Engineer: The surface this nanobody covers on Sulfolobaceae small ribosomal subunit protein eS24 combines positively charged strands with hydrophobic patches on neighbouring loops and helices.

The target sequence is: MESQAKVKISDKAEGIIERDMQNSVIGRREISLKVYHMGSGTPSRKDIIKAIIQALGSQENLVVVRKISTSYGAGISNVKLHIYKSREILEKVEPKYLLDRDAGTKQKKGGSKGGQGAKG

The starting nanobody is: QLQLVESGGGLVQPGGSLRLSCEASGFTSIPRNRYWYRQAPGKQRELVAFIAGDVLPGYADSVKGRFTISRDNAKNTVYLQMNSLRPEDTAIYYCVTEYDYNGNLEEYWGKGTPVTVSS

Here is the predicted structure of the unmutated complex.
């Protein structure tokens, strides 16, 4: 079937949805995405999630990037991701470390941490 | 080597029962999520049952009430008890799990076990 949609990932990366399947038993949409990023590094999970939300409609807290597999020297990455109907199901099915990496808690490693934001 | 090996398939009459088994070997920990998919000739693969984390087992509407998924963590094995089988249950049944190997969450698929329901 030739229903492949193009998705702009970033200024330097474009994706094509190669597979789009609804899993009604679990309540999630399962997507395989091929990303072309010639001359740039592997796209970030955040960029991929934002692009998918723009293209397909959903919310950041309902998307999980399962895997990014990049070909050596080819500038092509294969991405598998899930979009859930509810956060509750997502949290029960997906491993916690994926939830932590996709949520704001990935900031605890402290990249731009000014030492102030955490106060509360 | 990580492997999933299904067994228990075969030929059965309508109304009969089969119990599928899937042993997981080579995994250093018990896989969190276990799934049974099936694929009939000319059709797409479909999930028929799963058991995941703290979630109660779930079933496709077409098998609900007839199939029961269960697991035995001591044997790293998942089962699919299939009762009241119908000809439309004829398919190759696949055991599937997700496993984090060296920071990469991968799907692992068994080779499948064929189930034929016919007179």
């Amino acid at each position: 079937m030739e229903s492949q949609a193009k998705v702009k990932i970033s200024d330097k990366a474009e994706g094509i949805i190669e597979r789009d399947m609804q899993n009604s038993v679990i309540g999630r949409r399962e997507i395989s995405l091929k990303v072309y990023h010639m001359g740039s590094g592997t796209p970030s999970r955040k960029d991929i999630i934002k692009a998918i939300i723009q293209a397909l409609g959903s919310q950041e807290n309902l998307v999980v990037v399962r895997k990014i597999s990049t070909s050596y020297g080819a500038g092509i990455s294969n991405v598998k991701l899930h979009i859930y109907k509810s956060r509750e199901i997502l949290e029960k099915v997906e491993p916690k470390y994926l939830l932590d990496r996709d949520a704001g808690t990935k900031q605890k490693k402290g990249g731009s941490k000014g030492g102030q934001g955490a106060k509360g | 080597q990580l492997q999933l090996v299904e067994s228990g398939g075969g030929l059965v009459q309508p109304g009969g029962s089969l119990r599928l088994s899937c042993e997981a070997s080579g995994f250093t920990s018990i896989p969190r999520n276990r799934y049974w998919y099936r694929q009939a000739p000319g059709k797409q693969r479909e999930l028929v049952a799963f058991i995941a984390g703290d979630v109660l087992p779930g079933y496709a509407d077409s098998v609900k009430g007839r199939f029961t998924i269960s697991r035995d963590n001591a044997k790293n094995t998942v089962y699919l008890q299939m009762n009241s089988l119908r000809p439309e249950d004829t398919a190759i049944y696949y055991c599937v799990t997700e496993y984090d190997y060296n920071g990469n969450l991968e799907e692992y698929w068994g080779k499948g076990t064929p189930v034929t329901v016919s007179s």

How do they meet?

Analyst: Every structure and outcome here comes from computational prediction, with nothing measured. Numbering is sequential along each chain and follows no antibody scheme.

In the binder's CDR3 loop, Glu98 and Glu106 form salt bridges with target Arg66 and Lys67, respectively. Binder Asp100 hydrogen-bonds to target Tyr97, and binder Leu105 rests on target Arg66 and Pro95. In CDR1, Asn33 bonds to the backbone of target Val93. Binder Tyr35, Leu47 and Phe50 cover the target's Val25–Ile26 patch. Each variant changes the reference, meaning the best binder so far, and is compared with it.

Engineer: Is p.Val55Ile with p.Leu56Lys and p.Leu105Glu an upgrade?

Analyst: Yes, a predicted upgrade, and it becomes the reference. Binder Glu105 keeps leucine's contacts and adds a salt bridge and backbone hydrogen bond to target Arg66, hydrogen bonds to target Tyr97 and contact with target Leu98. Its neighbour Asn104 now engages target Lys67 and Ile68. In CDR2, Ile55 reaches target Lys92, while position 56 still has no lasting contact. Glutamate plausibly suits this basic site, though the three changes share the credit.

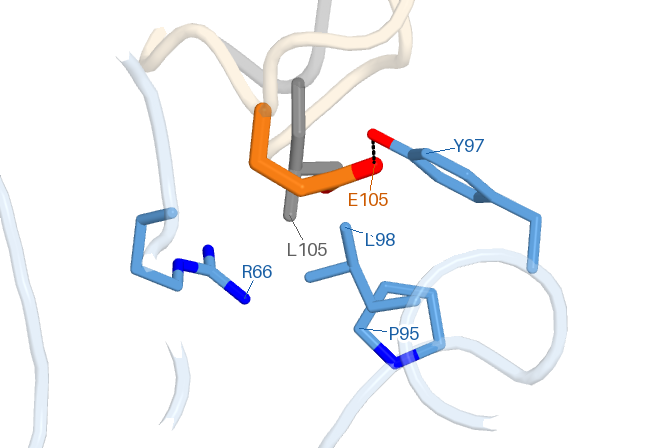
The p.Leu105Glu change, old side chain gray and new orange, with target Arg66, Pro95, Tyr97 and Leu98 in blue. The close-ups each come from a single predicted structure, whose polar contacts are dashed; only those that persist from model to model count as bonds in the text.

Engineer: How do p.Arg32Glu, p.Asn104Asp and p.Glu105Lys alter recognition of the target?

Analyst: Predicted recognition worsens sharply, and no reliable binding arrangement emerges. In the reference, Arg32 in CDR1 donates hydrogen bonds to the backbone of target Lys92 and Val93, which a glutamate side chain cannot do. Binder Lys105 would also bring positive charge toward target Arg66. Either could contribute.

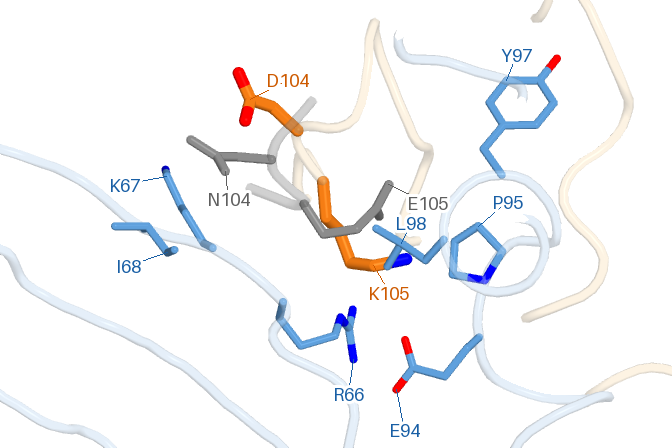
Changes p.Glu105Lys and p.Asn104Asp, with target Arg66, Lys67, Ile68 and Tyr97.

Engineer: Is binding preserved with p.Asp100Glu, p.Glu105Phe and p.Glu107Pro?

Analyst: No, predicted binding is greatly reduced, and the binder's placement is uncertain. Phenylalanine cannot keep the salt bridge to target Arg66, and proline may constrain CDR3, although the glutamate it replaces has no stable partner. The effect of lengthening binder Asp100, beside target Tyr97, cannot be separated out.

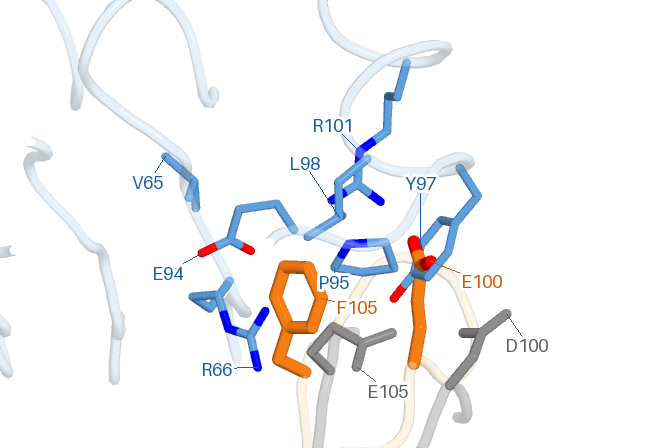
Changes p.Glu105Phe and p.Asp100Glu overlaid on the earlier pose, with target Arg66, Pro95 and Tyr97.

Engineer: Claim: p.Asn104Asp alone makes a better binder. Agree or disagree?

Analyst: Disagree; it is predicted to bind far worse. Binder Asn104 lies against target Lys67 and bonds to the backbone of target Ile68. Aspartate instead pairs with target Arg101, while binder Glu105 loses its salt bridge and backbone bond to target Arg66. The amide, which can donate a hydrogen bond, may help hold this stretch of CDR3 in place.

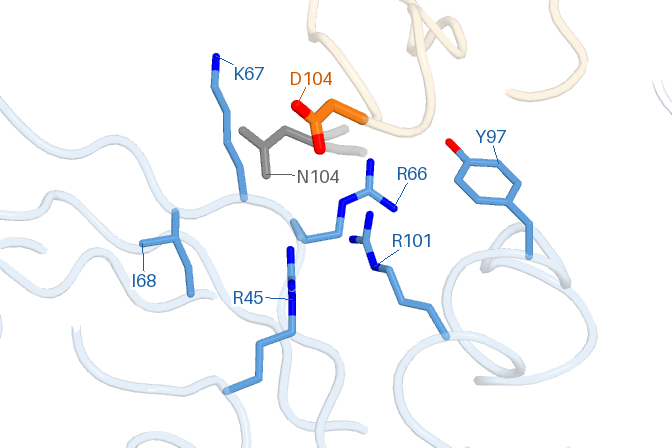
The p.Asn104Asp change, with target Arg66, Lys67, Ile68 and Arg101.

Engineer: What's the likely effect of p.Arg32Tyr, p.Gly58Ile and p.Gly103Lys?

Analyst: A large loss in predicted binding. Binder Tyr32 leans on target Pro95 but gives up arginine's bonds to the target backbone. In CDR2, Ile58 settles on target Val25 as binder Phe50 leaves it. Binder Lys103 only grazes target Arg101, where glycine makes a backbone hydrogen bond, and the bond to target Ile68 also goes. The new packing apparently fails to replace these polar links.

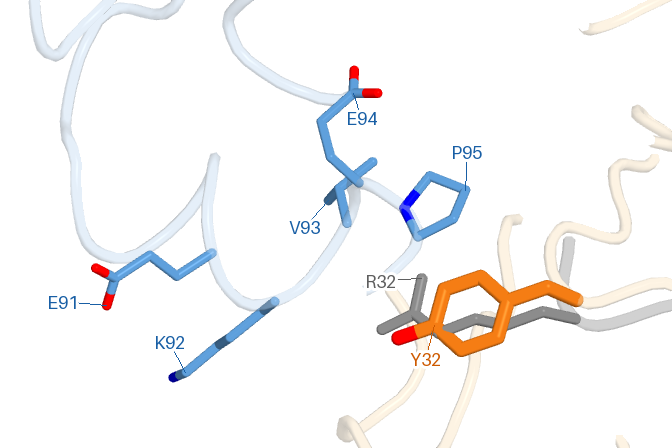
The p.Arg32Tyr change, with target Lys92, Val93 and Pro95.

Engineer: Do p.Arg32Lys, p.Ile55Val and p.Asn104Asp tend to improve or spoil binding?

Analyst: They are predicted to spoil it badly. Binder Lys32 keeps the bond to target Lys92 but not Val93, and binder Val55 still touches target Lys92. Binder Asp104 lacks the bond to target Ile68, and its neighbour Glu105 again loses both polar links to target Arg66. That echoes p.Asn104Asp alone, which may explain much of the loss.

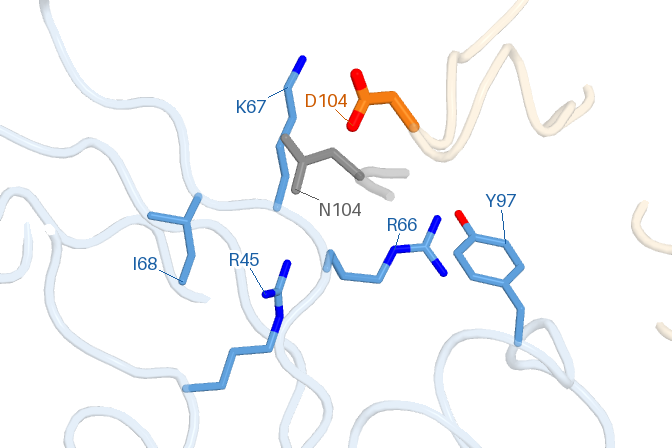
The p.Asn104Asp change, with target Arg66, Lys67, Ile68 and Tyr97.

Engineer: Is p.Tyr35Ala with p.Gly53Asn and p.Asp100Pro an upgrade?

Analyst: No, a predicted downgrade. Binder Ala35 loses tyrosine's faint contact with target Ile26 and Arg28, and binder Asn53 loses glycine's with target Lys92. Binder Pro100 still meets target Tyr97, while binder Phe50 slips off target Val25. These small differences single out no cause.

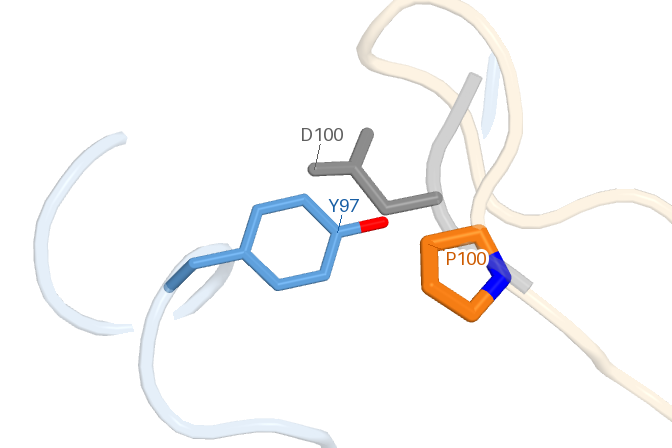
The p.Asp100Pro change, with target Tyr97.

Engineer: How do p.Asn33Arg, p.Asp100Ser and p.Gly103Asn alter recognition?

Analyst: Predicted recognition is essentially unchanged, so the reference stays. Binder Arg33 trades a hydrogen bond to target Val93 for contact with target Pro95, near the like charge of target Arg66. Binder Arg32 also loses its bonds to the target backbone. In CDR3, Ser100 and Asn103 keep the contacts with target Tyr97 and Arg101. The contacts don't explain why the losses cost so little.

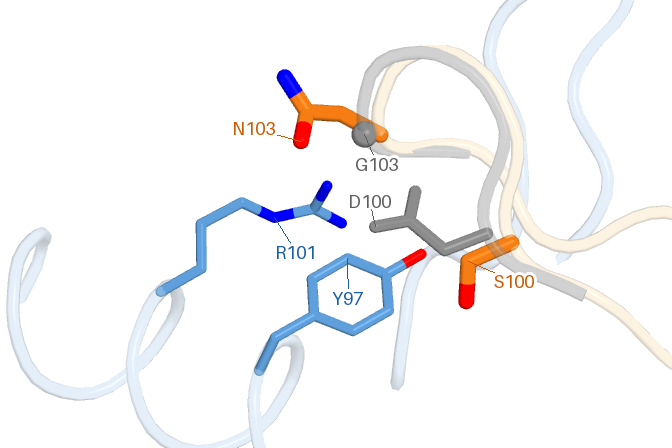
Changes p.Gly103Asn and p.Asp100Ser, with target Tyr97 and Arg101.

Engineer: Is binding preserved with p.Asp100Glu alone?

Analyst: Preserved and improved in the prediction, so this variant becomes the reference. Binder Glu100 lies against target Tyr97 as aspartate does, and binder Arg32 gains contact with target Pro95. The extra methylene may allow a more comfortable fit against the aromatic ring while keeping the charge. The earlier loss with this change therefore probably reflects its companions.

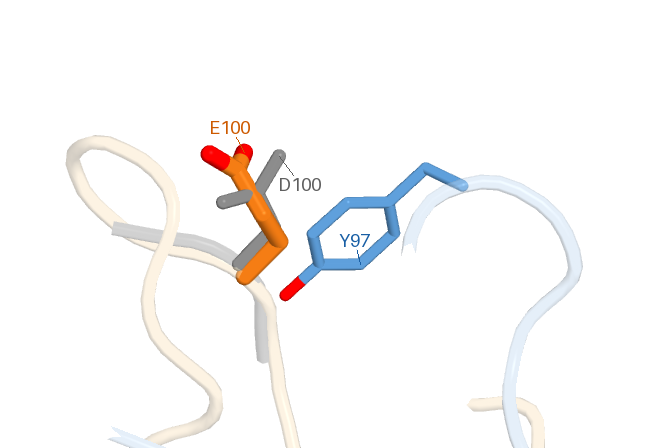
The p.Asp100Glu change, with target Tyr97.

Engineer: Claim: on this reference, p.Asn104Asp makes a better binder. Agree or disagree?

Analyst: Disagree; modelled binding is worse. Binder Asp104 keeps asparagine's contacts with target Lys67 and Tyr97 and adds a salt bridge to target Arg45. Once more, however, the hydrogen bond to target Ile68 disappears. That bond seems worth more here than another charge pair.

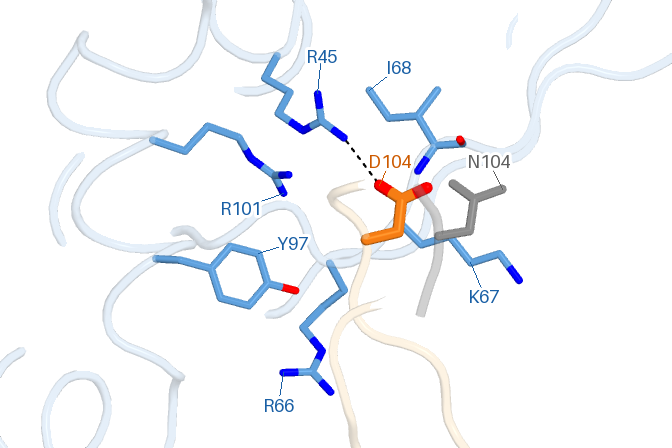
The p.Asn104Asp change, with target Arg45, Lys67, Ile68 and Tyr97.

Engineer: What's the likely effect of p.Glu105Tyr?

Analyst: A large predicted loss in binding, leaving no dependable model of the complex. This change isolates binder Glu105, which pairs with target Arg66 and hydrogen-bonds to target Tyr97. Tyrosine can form hydrogen bonds too, but is neutral and bulky, so the site probably depends on charge, shape or both.

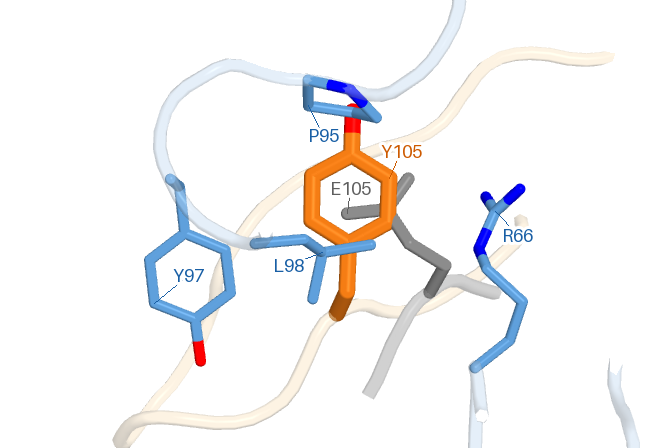
The p.Glu105Tyr change, with target Arg66, Pro95, Tyr97 and Leu98.

Engineer: Do p.Asp54Tyr, p.Glu98Gln and p.Glu105Phe tend to improve or spoil binding?

Analyst: They are expected to spoil it severely, and the binder cannot be placed with confidence. Binder Asp54 has no regular partner in the reference, but binder Glu98 and Glu105 both pair with target Arg66. Neutralising both presumably leaves that arginine's charge poorly compensated.

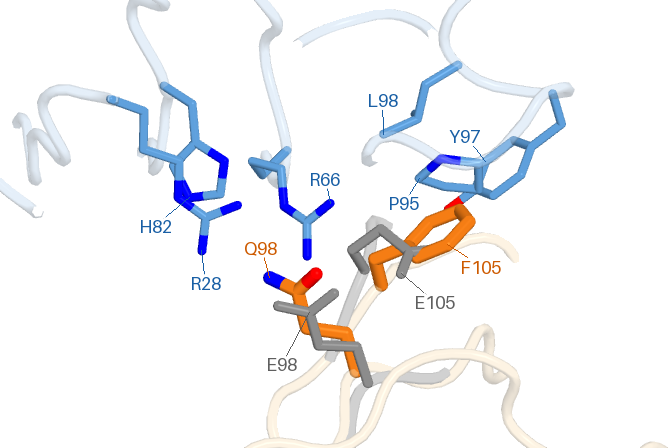
Changes p.Glu105Phe and p.Glu98Gln overlaid on the earlier pose, with target Arg28, Arg66 and Tyr97.

Engineer: Is p.Glu100Asp with p.Asn104Asp and p.Glu106Tyr an upgrade?

Analyst: No, a steep predicted downgrade, with no trustworthy arrangement to inspect. Aspartate is already the poorer choice at binder positions 100 and 104 individually. Tyrosine also removes the charge that pairs binder Glu106 with target Lys67, though its own cost is unknown.

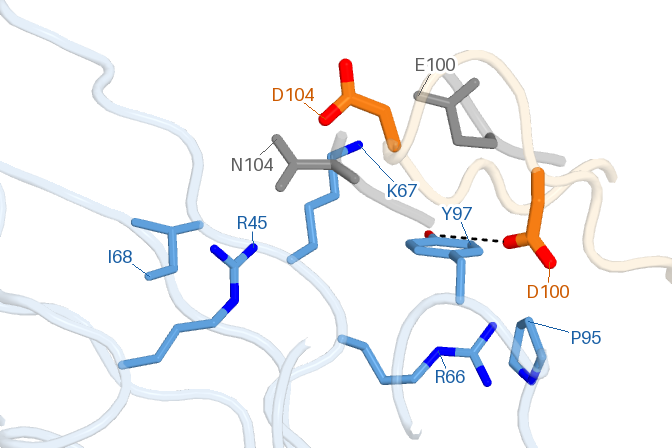
Changes p.Asn104Asp and p.Glu100Asp, with target Lys67, Ile68 and Tyr97.

Engineer: How do p.Asp54Leu, p.Tyr59Phe and p.Glu105Phe alter recognition?

Analyst: Computed recognition worsens greatly, and the new contacts are unresolved. The two CDR2 positions offer little direct contact in the reference, with only binder Tyr59 brushing target Val25. Losing binder Glu105's polar links to target Arg66 and Tyr97 is the likelier cause, consistent with the tyrosine variant.

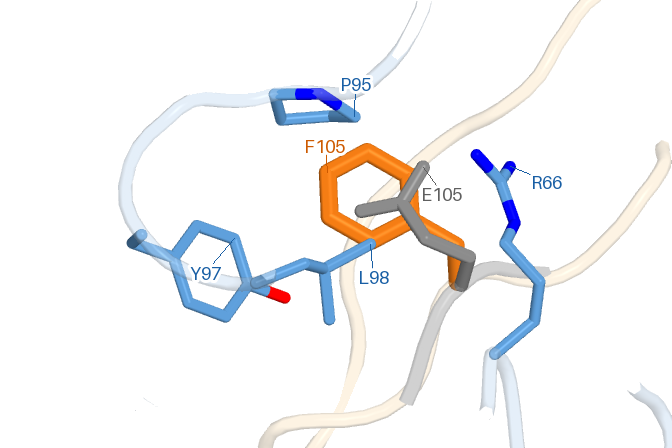
The p.Glu105Phe change, with target Arg66, Pro95, Tyr97 and Leu98.

Engineer: Is binding preserved with p.Ile55Val, p.Glu100Asp and p.Glu105Leu?

Analyst: No, it is predicted to fall steeply. These changes restore the starting binder except for Lys56. Binder Val55 and Asp100 still touch target Lys92 and Tyr97, respectively. Binder Leu105 sits on target Arg66 and Pro95 without glutamate's salt bridge or hydrogen bonds, suggesting that filling the space is only part of this position's job.

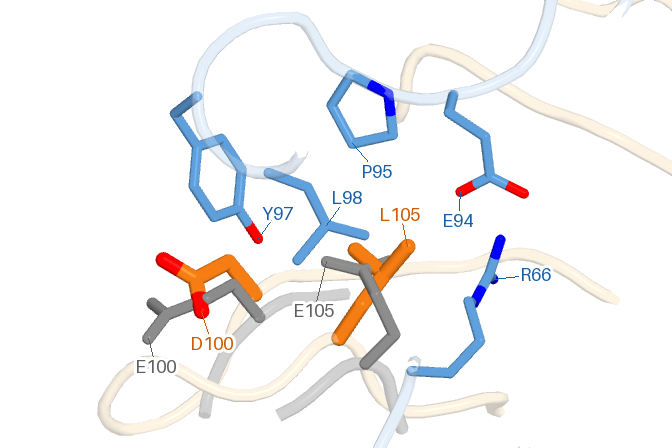
Changes p.Glu105Leu and p.Glu100Asp, with target Arg66, Pro95 and Tyr97.

Engineer: Claim: p.Gly53Ser, p.Asp54Gln and p.Glu98Asp make a better binder. Agree or disagree?

Analyst: Agree, it is predicted to bind better and becomes the reference. Binder Asp98 keeps the salt bridge to target Arg66 with a shorter side chain. A light touch on target Lys92 passes from binder position 53 to Gln54. Binder Phe50 exchanges target Val25 for Val93, and binder Glu105 gains a backbone hydrogen bond to target Tyr97. The interface may settle more closely, but no single change can take the credit.

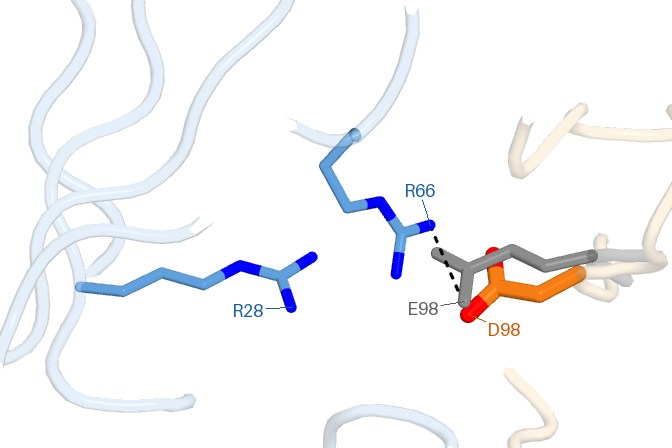
The p.Glu98Asp change, with target Arg28 and Arg66.

Engineer: What's the likely effect of p.Gly103Pro?

Analyst: A large loss in computed binding, with the binder shifting on the target. Binder Gly103's backbone bond to target Arg101 vanishes, and proline finds no lasting partner. Binder Glu100 and Asn104 leave target Tyr97 and Lys67, while binder Arg32 switches from target Val93 to Glu91 and Glu94. Since asparagine keeps the bond to target Arg101 in an earlier variant, proline's rigid ring probably distorts the CDR3 turn.

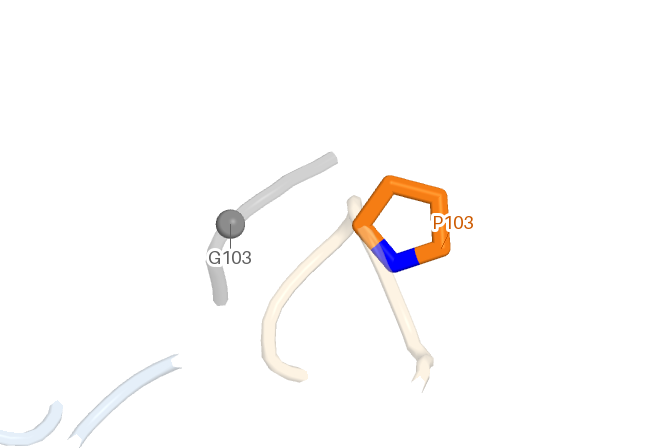
The p.Gly103Pro change, with the old binder superimposed on the new pose.

Engineer: Do p.Arg32Tyr, p.Phe50Met and p.Glu100Val tend to improve or spoil binding?

Analyst: They spoil predicted binding heavily, and no convincing complex emerges. Three contacts are at stake: binder Arg32 on target Val93 and Pro95, binder Phe50 on target Ile26 and Val93, and binder Glu100 on target Tyr97. Losing arginine's hydrogen bonding, phenylalanine's flat ring or glutamate's reach could each matter.

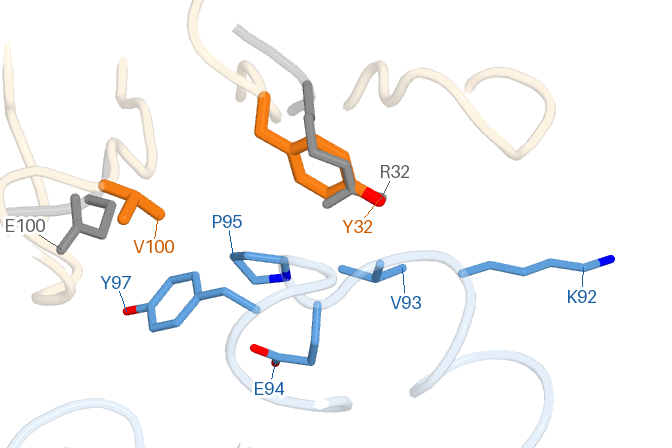
Changes p.Arg32Tyr and p.Glu100Val, with target Val93, Pro95 and Tyr97.

Engineer: Is p.Glu105Asp an upgrade?

Analyst: No, a major predicted downgrade, and the binder moves. Binder Asp105 touches only target Pro95, losing glutamate's links to target Arg66, Tyr97 and Leu98. Binder Gly103 lets go of target Arg101, and binder Asn104 of target Lys67 and Ile68. The charge is the same, so glutamate's extra length appears necessary to support this network.

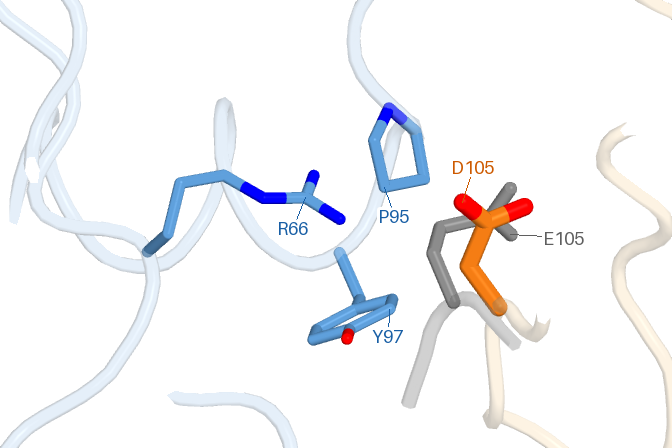
The p.Glu105Asp change, with the old binder superimposed on the new pose beside target Arg66, Pro95 and Tyr97.

Engineer: Which design is best overall?

Analyst: The one carrying p.Gly53Ser, p.Asp54Gln, p.Val55Ile, p.Leu56Lys, p.Glu98Asp, p.Asp100Glu and p.Leu105Glu. It is predicted to be far better than the start, with moderate confidence in the modelled interface.

Its sequence is: QLQLVESGGGLVQPGGSLRLSCEASGFTSIPRNRYWYRQAPGKQRELVAFIASQIKPGYADSVKGRFTISRDNAKNTVYLQMNSLRPEDTAIYYCVTDYEYNGNEEEYWGKGTPVTVSS

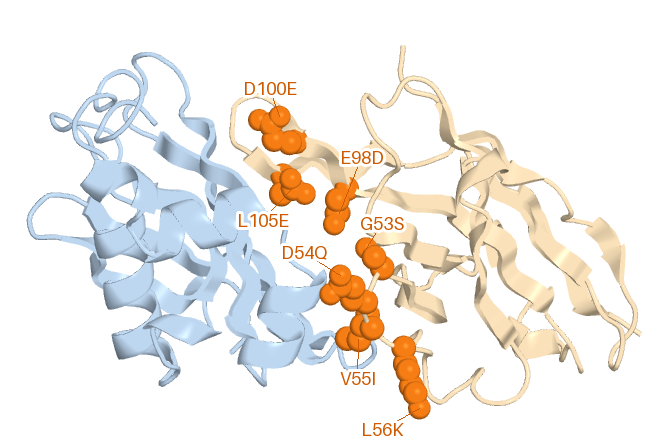
The whole final complex, target pale blue and binder pale orange, with side chains that differ from the start as orange spheres.

Engineer: What does this target want from a binder?

Analyst: The predictions favor precisely placed acids in CDR3. Binder Glu105 is central, apparently having both the charge and the reach for target Arg66 and Tyr97. Beside it, they favor neutral Asn104 bonding to the backbone of target Ile68, and glutamate over aspartate at binder position 100, against target Tyr97. Binder Asp98 and Glu106 pair with target Arg66 and Lys67, although neither is examined alone.

Around that core, the favored design keeps hydrophobic binder Leu47 and Phe50 over target Val25, Ile26 and Val93. Binder Arg32 and Asn33 donate hydrogen bonds to the target backbone, though one variant loses those bonds without evident cost. The predictions argue against proline at binder position 103, aspartate at 104 even when it gains a salt bridge, and shorter, aromatic, hydrophobic or positive replacements at 105.